The target is a transcriptional regulator-like protein from Ignicoccus.

Target sequence: MLLRPHCEVAASEVLPSIRAAVVYYLSKHYNLSNYVIAKKIGTTASTVSNYLKDKRSKWDKVNEILNDPEASKLVKLMAKLIAEDKATPEDLSYLMCKTCRTLMRKWQKATCLPIPSF

Starting minibinder: GKKMSEEEIRELLEEFEKIKDIIERLMRLVKESSGDGELNKELEEMLIDEFEFAKMQFMIELARALN

Here is the predicted structure of the unmutated complex.
Amino acid sequence: MLLRPHCEVAASEVLPSIRAAVVYYLSKHYNLSNYVIAKKIGTTASTVSNYLKDKRSKWDKVNEILNDPEASKLVKLMAKLIAEDKATPEDLSYLMCKTCRTLMRKWQKATCLPIPSF
Amino acid sequence: GKKMSEEEIRELLEEFEKIKDIIERLMRLVKESSGDGELNKELEEMLIDEFEFAKMQFMIELARALN
Repeated sequence: MLLRPHCEVAASEVLPSIRAAVVYYLSKHYNLSNYVIAKKIGTTASTVSNYLKDKRSKWDKVNEILNDPEASKLVKLMAKLIAEDKATPEDLSYLMCKTCRTLMRKWQKATCLPIPSF
Repeated sequence: GKKMSEEEIRELLEEFEKIKDIIERLMRLVKESSGDGELNKELEEMLIDEFEFAKMQFMIELARALN
């Protein structure tokens, strides 16, 4: 295997699915428009629209995340904080990392090194 | 095994303090929010479990550092 760190695997394979799940839940559960979502998470409405339309990352993986007893709660918490304008970058970073580690383990992909994670 | 240096132990404590602060803030935010009471209860329970897990992992790492 060439020089490919675990974070690179997460960036290409897992994180887009988590973002799509969060955006999907904001759209469907909180009924937020693409523009409102984009404003709250600091991106463009076009990027939000792509998360909601991208079939390759959206359908199978988003459903799996939202039906997983561990990952779904983390996604719902992130969405709740975003919808209520209470999310900080530190909170979202912690929750994203936790969700990513959960999914990397379940999807049997290369995980982060065994560094203490509280 | 090998004992950690004082610097490494200090870094471990700092890391745990950061995680503790984040979890406590999240618990407060969920408790103070209105809305879906059933979801809020599930999120509080998850955050309690995360805090207990973090404490346990910290104690394990600290025990390794002191032996």

All structures and binding outcomes described here were predicted by computation, and none was measured in an experiment.

## Mutant 1: I19V

I19V left the modelled interaction about the same. In the binder's first helix, Ile19 had packed against the target's Tyr94 and Phe118. Valine, one carbon smaller, kept only Phe118, so the Tyr94 contact seemed dispensable at this position. The starting design remained the parent.

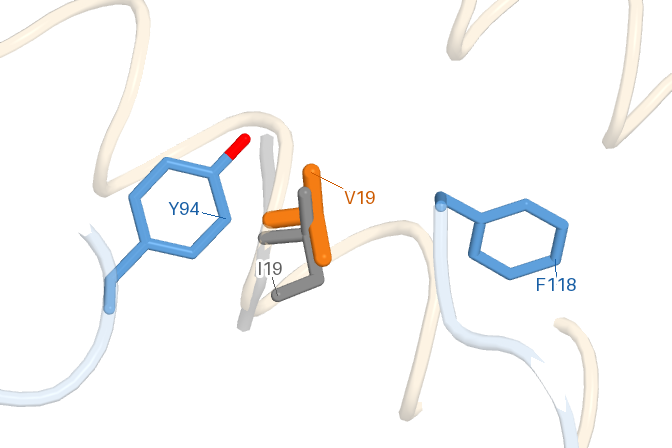
I19V beside target Tyr94 and Phe118, with the old side chain gray, the new one orange and target residues blue. Throughout, dashed lines are the polar contacts of just the one model drawn; some don't hold up in repeat predictions, and the text doesn't count them.

## Mutant 2: D36E

With D36E, the modelled interaction got stronger. Asp36, in the loop between the binder's helices, had only grazed the target's His29. Glutamate hydrogen-bonded to His29 and Tyr30, packed against Tyr30 and formed a salt bridge with Lys80. Its extra methylene probably brought the carboxylate within reach of these partners, outweighing the like charge of nearby target Glu84. Binder Ser33 also gained a hydrogen bond to Glu84, while binder Leu26 lost contact with target Leu81. This mutant became the parent.

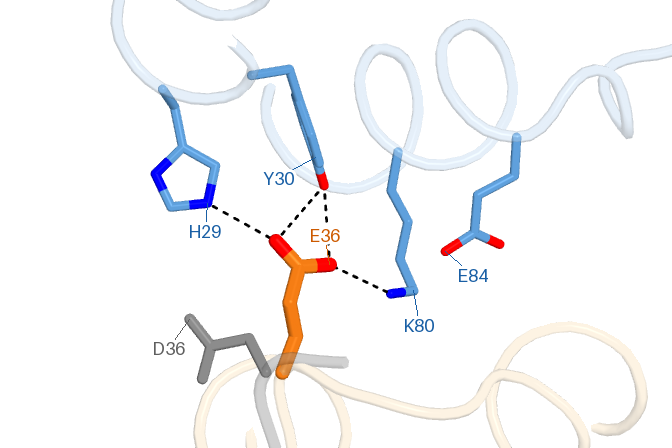
D36E with target His29, Tyr30, Lys80 and Glu84.

## Mutant 3: E50D

E50D made the modelled interaction much weaker. Glu50, in the binder's second helix, had formed a salt bridge with target Lys98, and the mutant could not be placed reliably on the target. Aspartate keeps the charge but is shorter, offers less nonpolar surface and is less favorable in a helix, any of which may have mattered. The parent was kept.

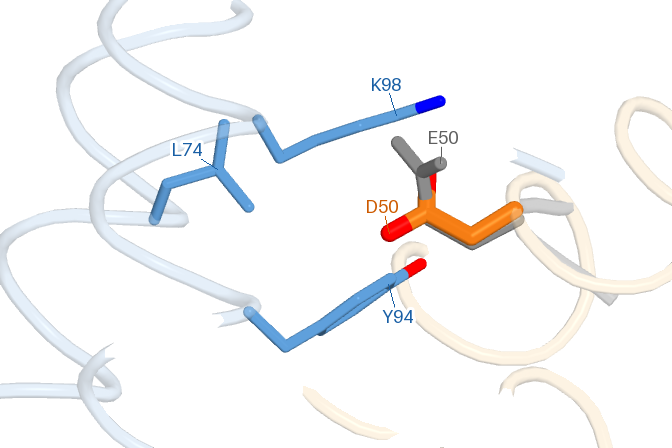
E50D laid onto the parent's pose, with target Leu74, Tyr94 and Lys98.

## Mutant 4: I23M

I23M made no appreciable difference to the modelled interaction. Both isoleucine and methionine packed against target Tyr94 from the first helix, suggesting that the ring accepted either a branched or a flexible hydrophobic neighbor. Ile23 was retained.

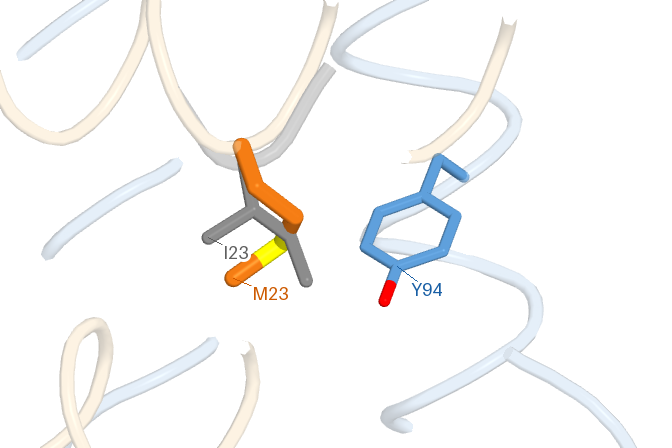
I23M next to target Tyr94.

## Mutant 5: L12V and E36Y

Together, L12V and E36Y weakened the modelled interaction sharply, leaving no dependable pose. In the parent, Leu12 of the first helix packed against target Pro116 and Phe118, and Glu36 bonded to target His29, Tyr30 and Lys80. Valine has less reach than leucine, and bulky, neutral tyrosine cannot form a salt bridge. Either could have contributed, and both were discarded.

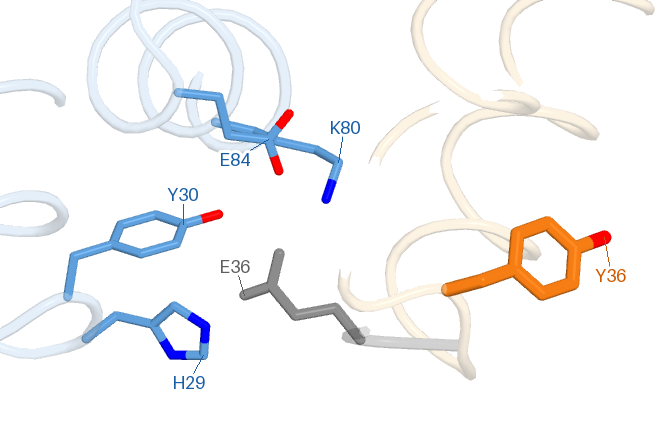
E36Y overlaid on the parent's pose, with target His29, Tyr30, Lys80 and Glu84.

## Mutant 6: F16M

The modelled interaction got weaker with F16M. Phe16, in the first helix, had packed against target Phe118, whereas methionine made no lasting contact. Ala54, Gln57 and Phe58 in the binder's second helix lost Phe118 as well. The rigid aromatic ring therefore seemed to help hold Phe118 against both helices, and Phe16 was kept.

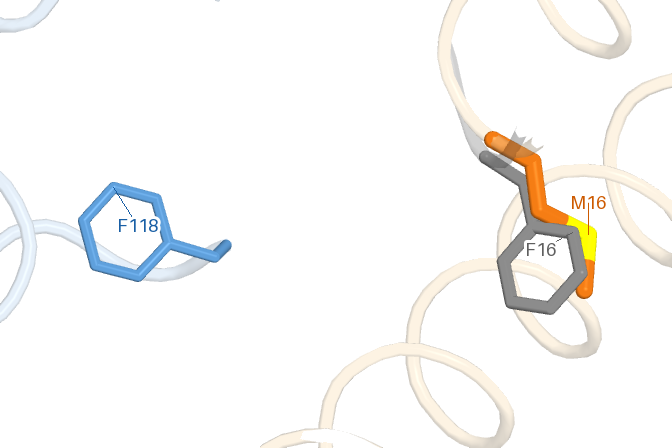
F16M beside target Phe118.

## Mutant 7: G35S

G35S strengthened the modelled interaction. Gly35 in the binder's loop had made no consistent target contact, but Ser35 hydrogen-bonded to target Lys80 through its backbone. Since that bond did not use the hydroxyl, the likely benefit was that replacing flexible glycine settled the loop into a suitable shape. The mutant was carried forward as the parent.

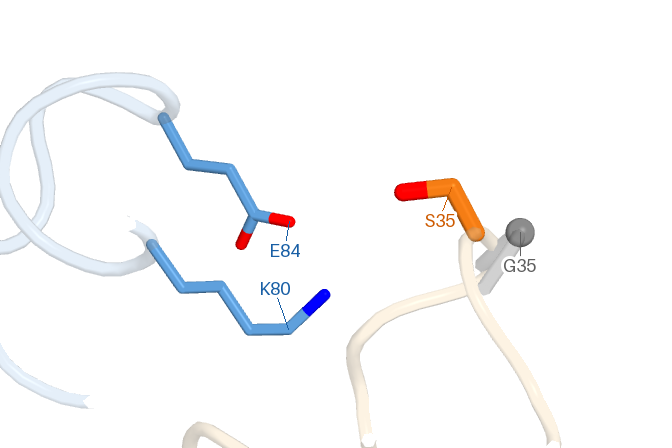
G35S with target Lys80 and Glu84.

## Mutant 8: E36M

After E36M, the modelled interaction was far weaker, and the binder's position became uncertain. Methionine is similar to glutamate in length but has no carboxylate to pair with target Lys80 or accept hydrogen bonds from His29 and Tyr30. Reach alone was apparently insufficient at this loop position, so Glu36 stayed.

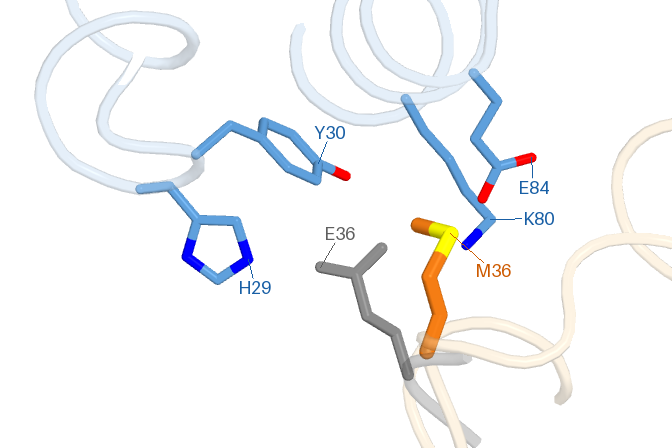
E36M placed on the parent's pose, with target His29, Tyr30, Lys80 and Glu84.

## Mutant 9: S33R

S33R greatly weakened the modelled interaction. The small loop residue Ser33 had hydrogen-bonded to target Lys80 and Glu84, and with arginine no trustworthy pose emerged. Although arginine could in principle pair with Glu84, its bulk may have crowded the site, and its positive charge may have repelled Lys80. The substitution was dropped.

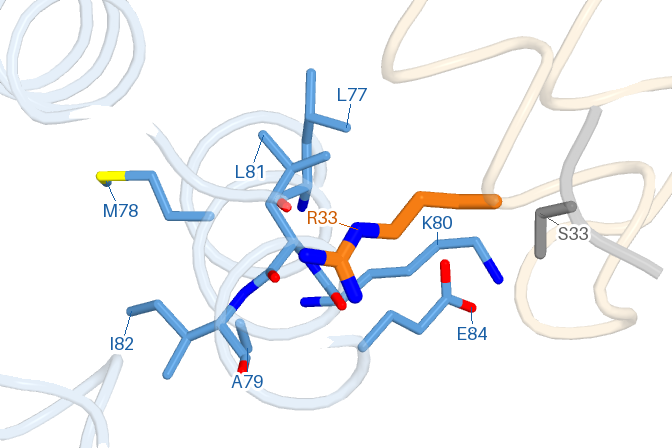
S33R laid onto the parent's pose, with target Leu77 through Ile82 and Glu84.

## Mutant 10: A65G

The modelled interaction was essentially unchanged by A65G. This position lies near the end of the binder's second helix, and neither residue had sustained contact with the target. Glycine tends to loosen a helix, but that probably mattered little so close to the terminus. The parent kept Ala65.

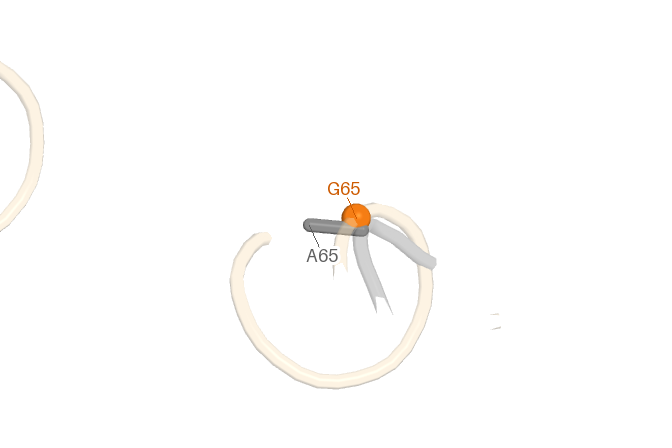
A65G, with no target residue close enough to be drawn.

## Mutant 11: E36Y and M46R

Combining E36Y with M46R made the modelled interaction much weaker, with no reliable placement of the binder. Tyrosine again removed the loop carboxylate that had engaged target His29, Tyr30 and Lys80. Met46, in the second helix, had packed against target Lys73, Leu74 and Leu77, where arginine would put a positive charge beside leucines and a lysine. Their separate effects could not be resolved, and neither was adopted.

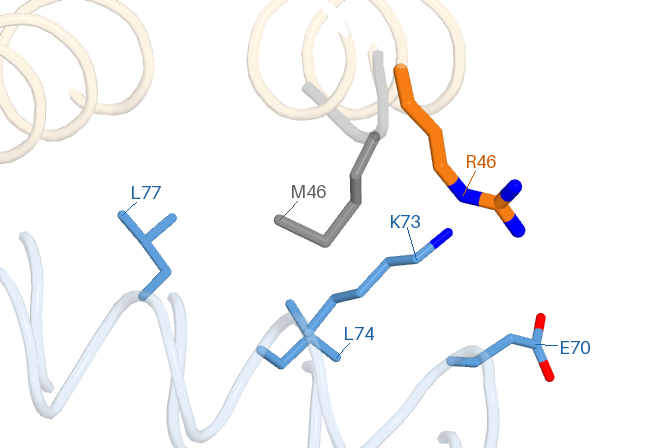
M46R overlaid on the parent's pose, with target Glu70, Lys73, Leu74 and Leu77.

## Mutant 12: A54K

A54K left the modelled interaction roughly level with the parent's. Ala54 in the second helix had packed against target Phe118, while lysine only brushed target Tyr94. Binder Glu50 gained a hydrogen bond and packing with Tyr94, but binder Leu26 lost Tyr94 and binder Met46 lost target Leu77. These shifts may have offset one another. The parent did not change.

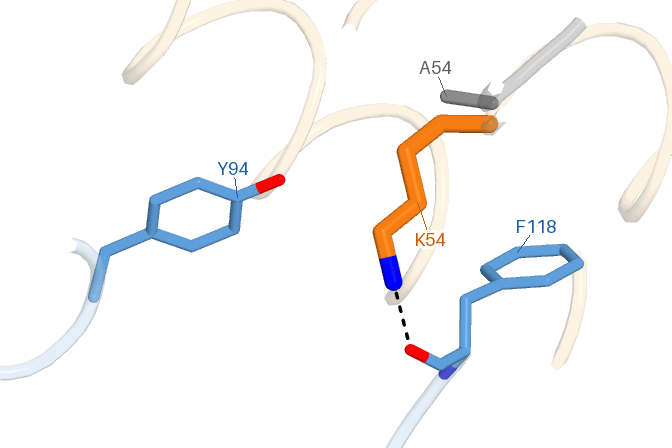
A54K with target Tyr94 and Phe118.

## Mutant 13: L39Q and M46E

The modelled interaction became far weaker with L39Q and M46E, and no convincing pose remained. In the second helix, Leu39 had packed against target Lys76, and Met46 against Lys73, Leu74 and Leu77. Both replacements were polar and probably suited the leucines and the lysines' hydrocarbon stems poorly, even though glutamate could complement a lysine's charge. Neither substitution was tested alone, and the pair was set aside.

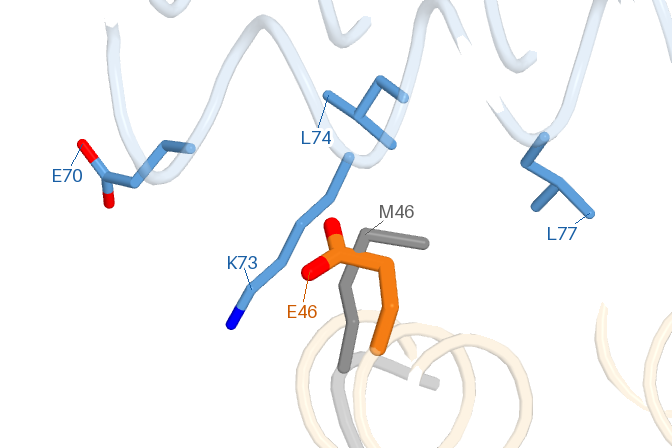
M46E with target Glu70, Lys73, Leu74 and Leu77.

## Mutant 14: S35V

With S35V, the modelled interaction held about steady. Valine preserved the loop's backbone hydrogen bond to target Lys80 despite having no hydroxyl. This supported the idea that backbone shape mattered more here than side-chain chemistry. Ser35 remained in the parent.

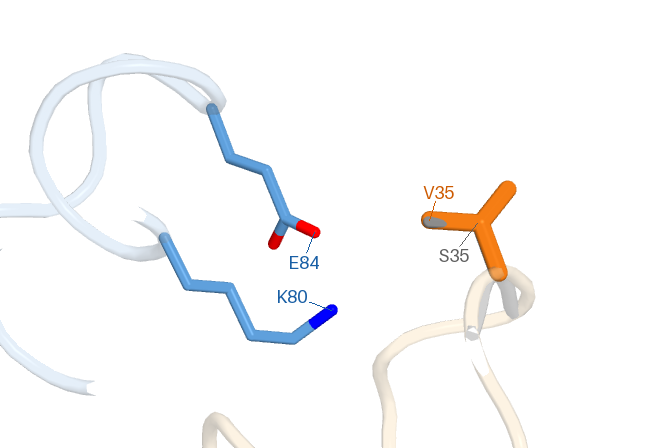
S35V beside target Lys80 and Glu84.

## Mutant 15: E42G

E42G left the modelled interaction much weaker. Both Glu42 and its replacement made only marginal contact with target Lys73, so the contacts did not explain the loss. Glycine may have destabilized the second helix between binder Leu39 and Leu43, which both packed against the target. Glu42 was retained.

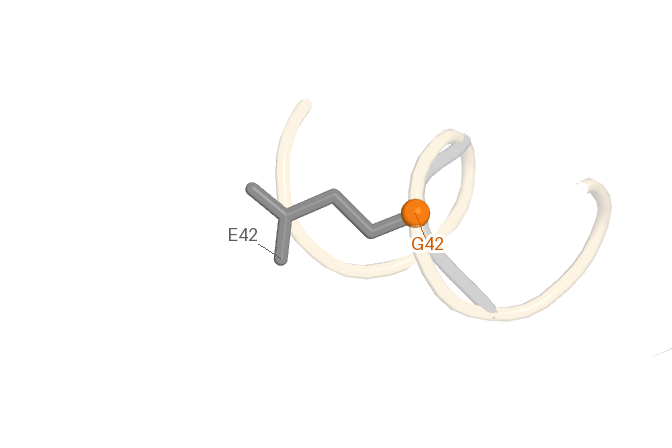
E42G, with no target residue near enough to show.

## Mutant 16: M27I and E50I

The modelled interaction got stronger when M27I and E50I were combined. Position 27, in the first helix, had no persistent target contact before or after. At position 50, the salt bridge with target Lys98 gave way to packing against the same residue, while binder Leu26 lost contact with target Tyr94.

The salt bridge was thus dispensable in this mutant. Glutamate and isoleucine both offer more hydrocarbon to a lysine's stem than aspartate does, which could account for all three results at position 50. However, Ile27 might have helped through the binder's own packing, so neither substitution could be credited alone. Both entered the new parent.

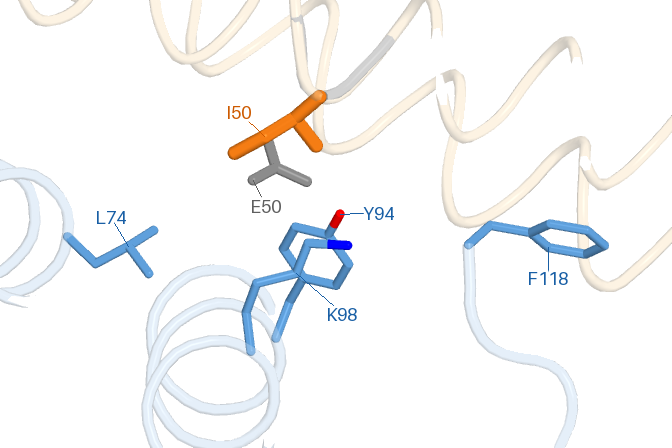
E50I with target Leu74, Tyr94, Lys98 and Phe118.

## Mutant 17: L29I

L29I had little effect on the modelled interaction. Isoleucine packed against target Leu81 and Lys86 from the first helix, just as leucine had. The site appeared to accept either branching pattern, and Leu29 was kept.

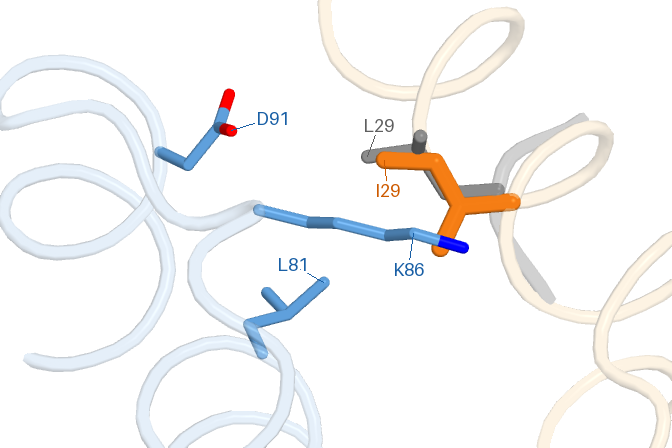
L29I with target Leu81, Lys86 and Asp91.

## Mutant 18: E36I

E36I severely weakened the modelled interaction, and the binder had no well-defined pose. Isoleucine could not reproduce the loop glutamate's hydrogen bonds to target His29 and Tyr30 or its salt bridge with Lys80. As with methionine, a nonpolar side chain seemed a poor match for this polar site. The parent was retained.

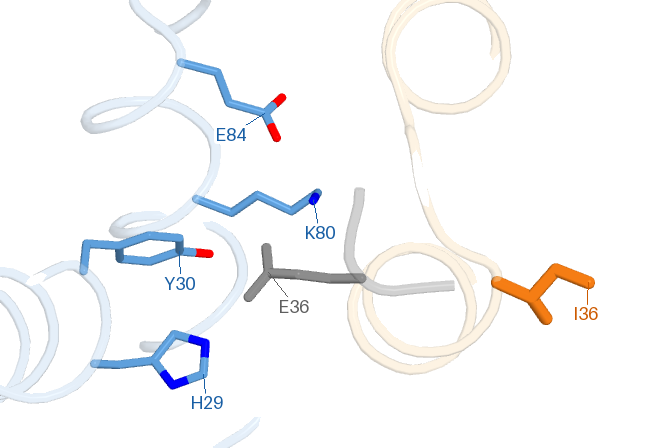
E36I laid onto the parent's pose, with target His29, Tyr30, Lys80 and Glu84.

## The final design

Mutant 16 was the best design overall, carrying M27I, G35S, D36E and E50I. Its modelled interaction was far stronger than the starting design's, and its interface was predicted with confidence.

Final sequence: GKKMSEEEIRELLEEFEKIKDIIERLIRLVKESSSEGELNKELEEMLIDIFEFAKMQFMIELARALN

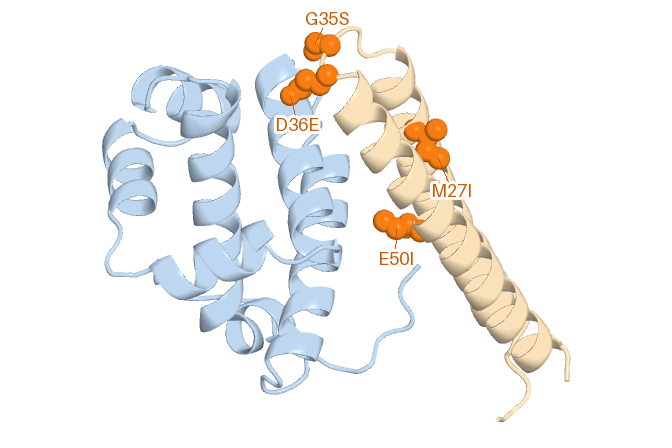
The final complex, with the target pale blue, the binder pale orange and the side chains that differ from the start as orange spheres.

## What the target wants from a binder

The predictions favored a precisely fitted polar loop between two helices with largely hydrophobic contact faces. In the binder's loop, they favored glutamate at 36, long enough to reach target His29, Tyr30 and Lys80, and small, polar serine at 33 for Lys80 and Glu84. At 35, serine or valine supported a backbone bond to Lys80 that glycine lacked.

On the first helix, aromatic Phe16 was preferred against target Phe118. Binder positions 19, 23 and 29, facing Phe118, Tyr94 and Leu81, tolerated the similar hydrophobic residues tried. Binder Arg25 paired with target Glu90 and Asp91, but was never varied.

On the second helix, binder Leu39, Leu43, Met46 and Leu47 covered the target patch of Lys73, Leu74, Lys76 and Leu77. Position 50 faced target Lys98 and accepted glutamate, with isoleucine favored when accompanied by Ile27.

The predictions argued against nonpolar residues at binder position 36, arginine at 33, methionine at 16, aspartate at 50 and glycine at 42. Tyrosine at 36 and charged residues at 46 also looked unfavorable, although they were tried only alongside other substitutions.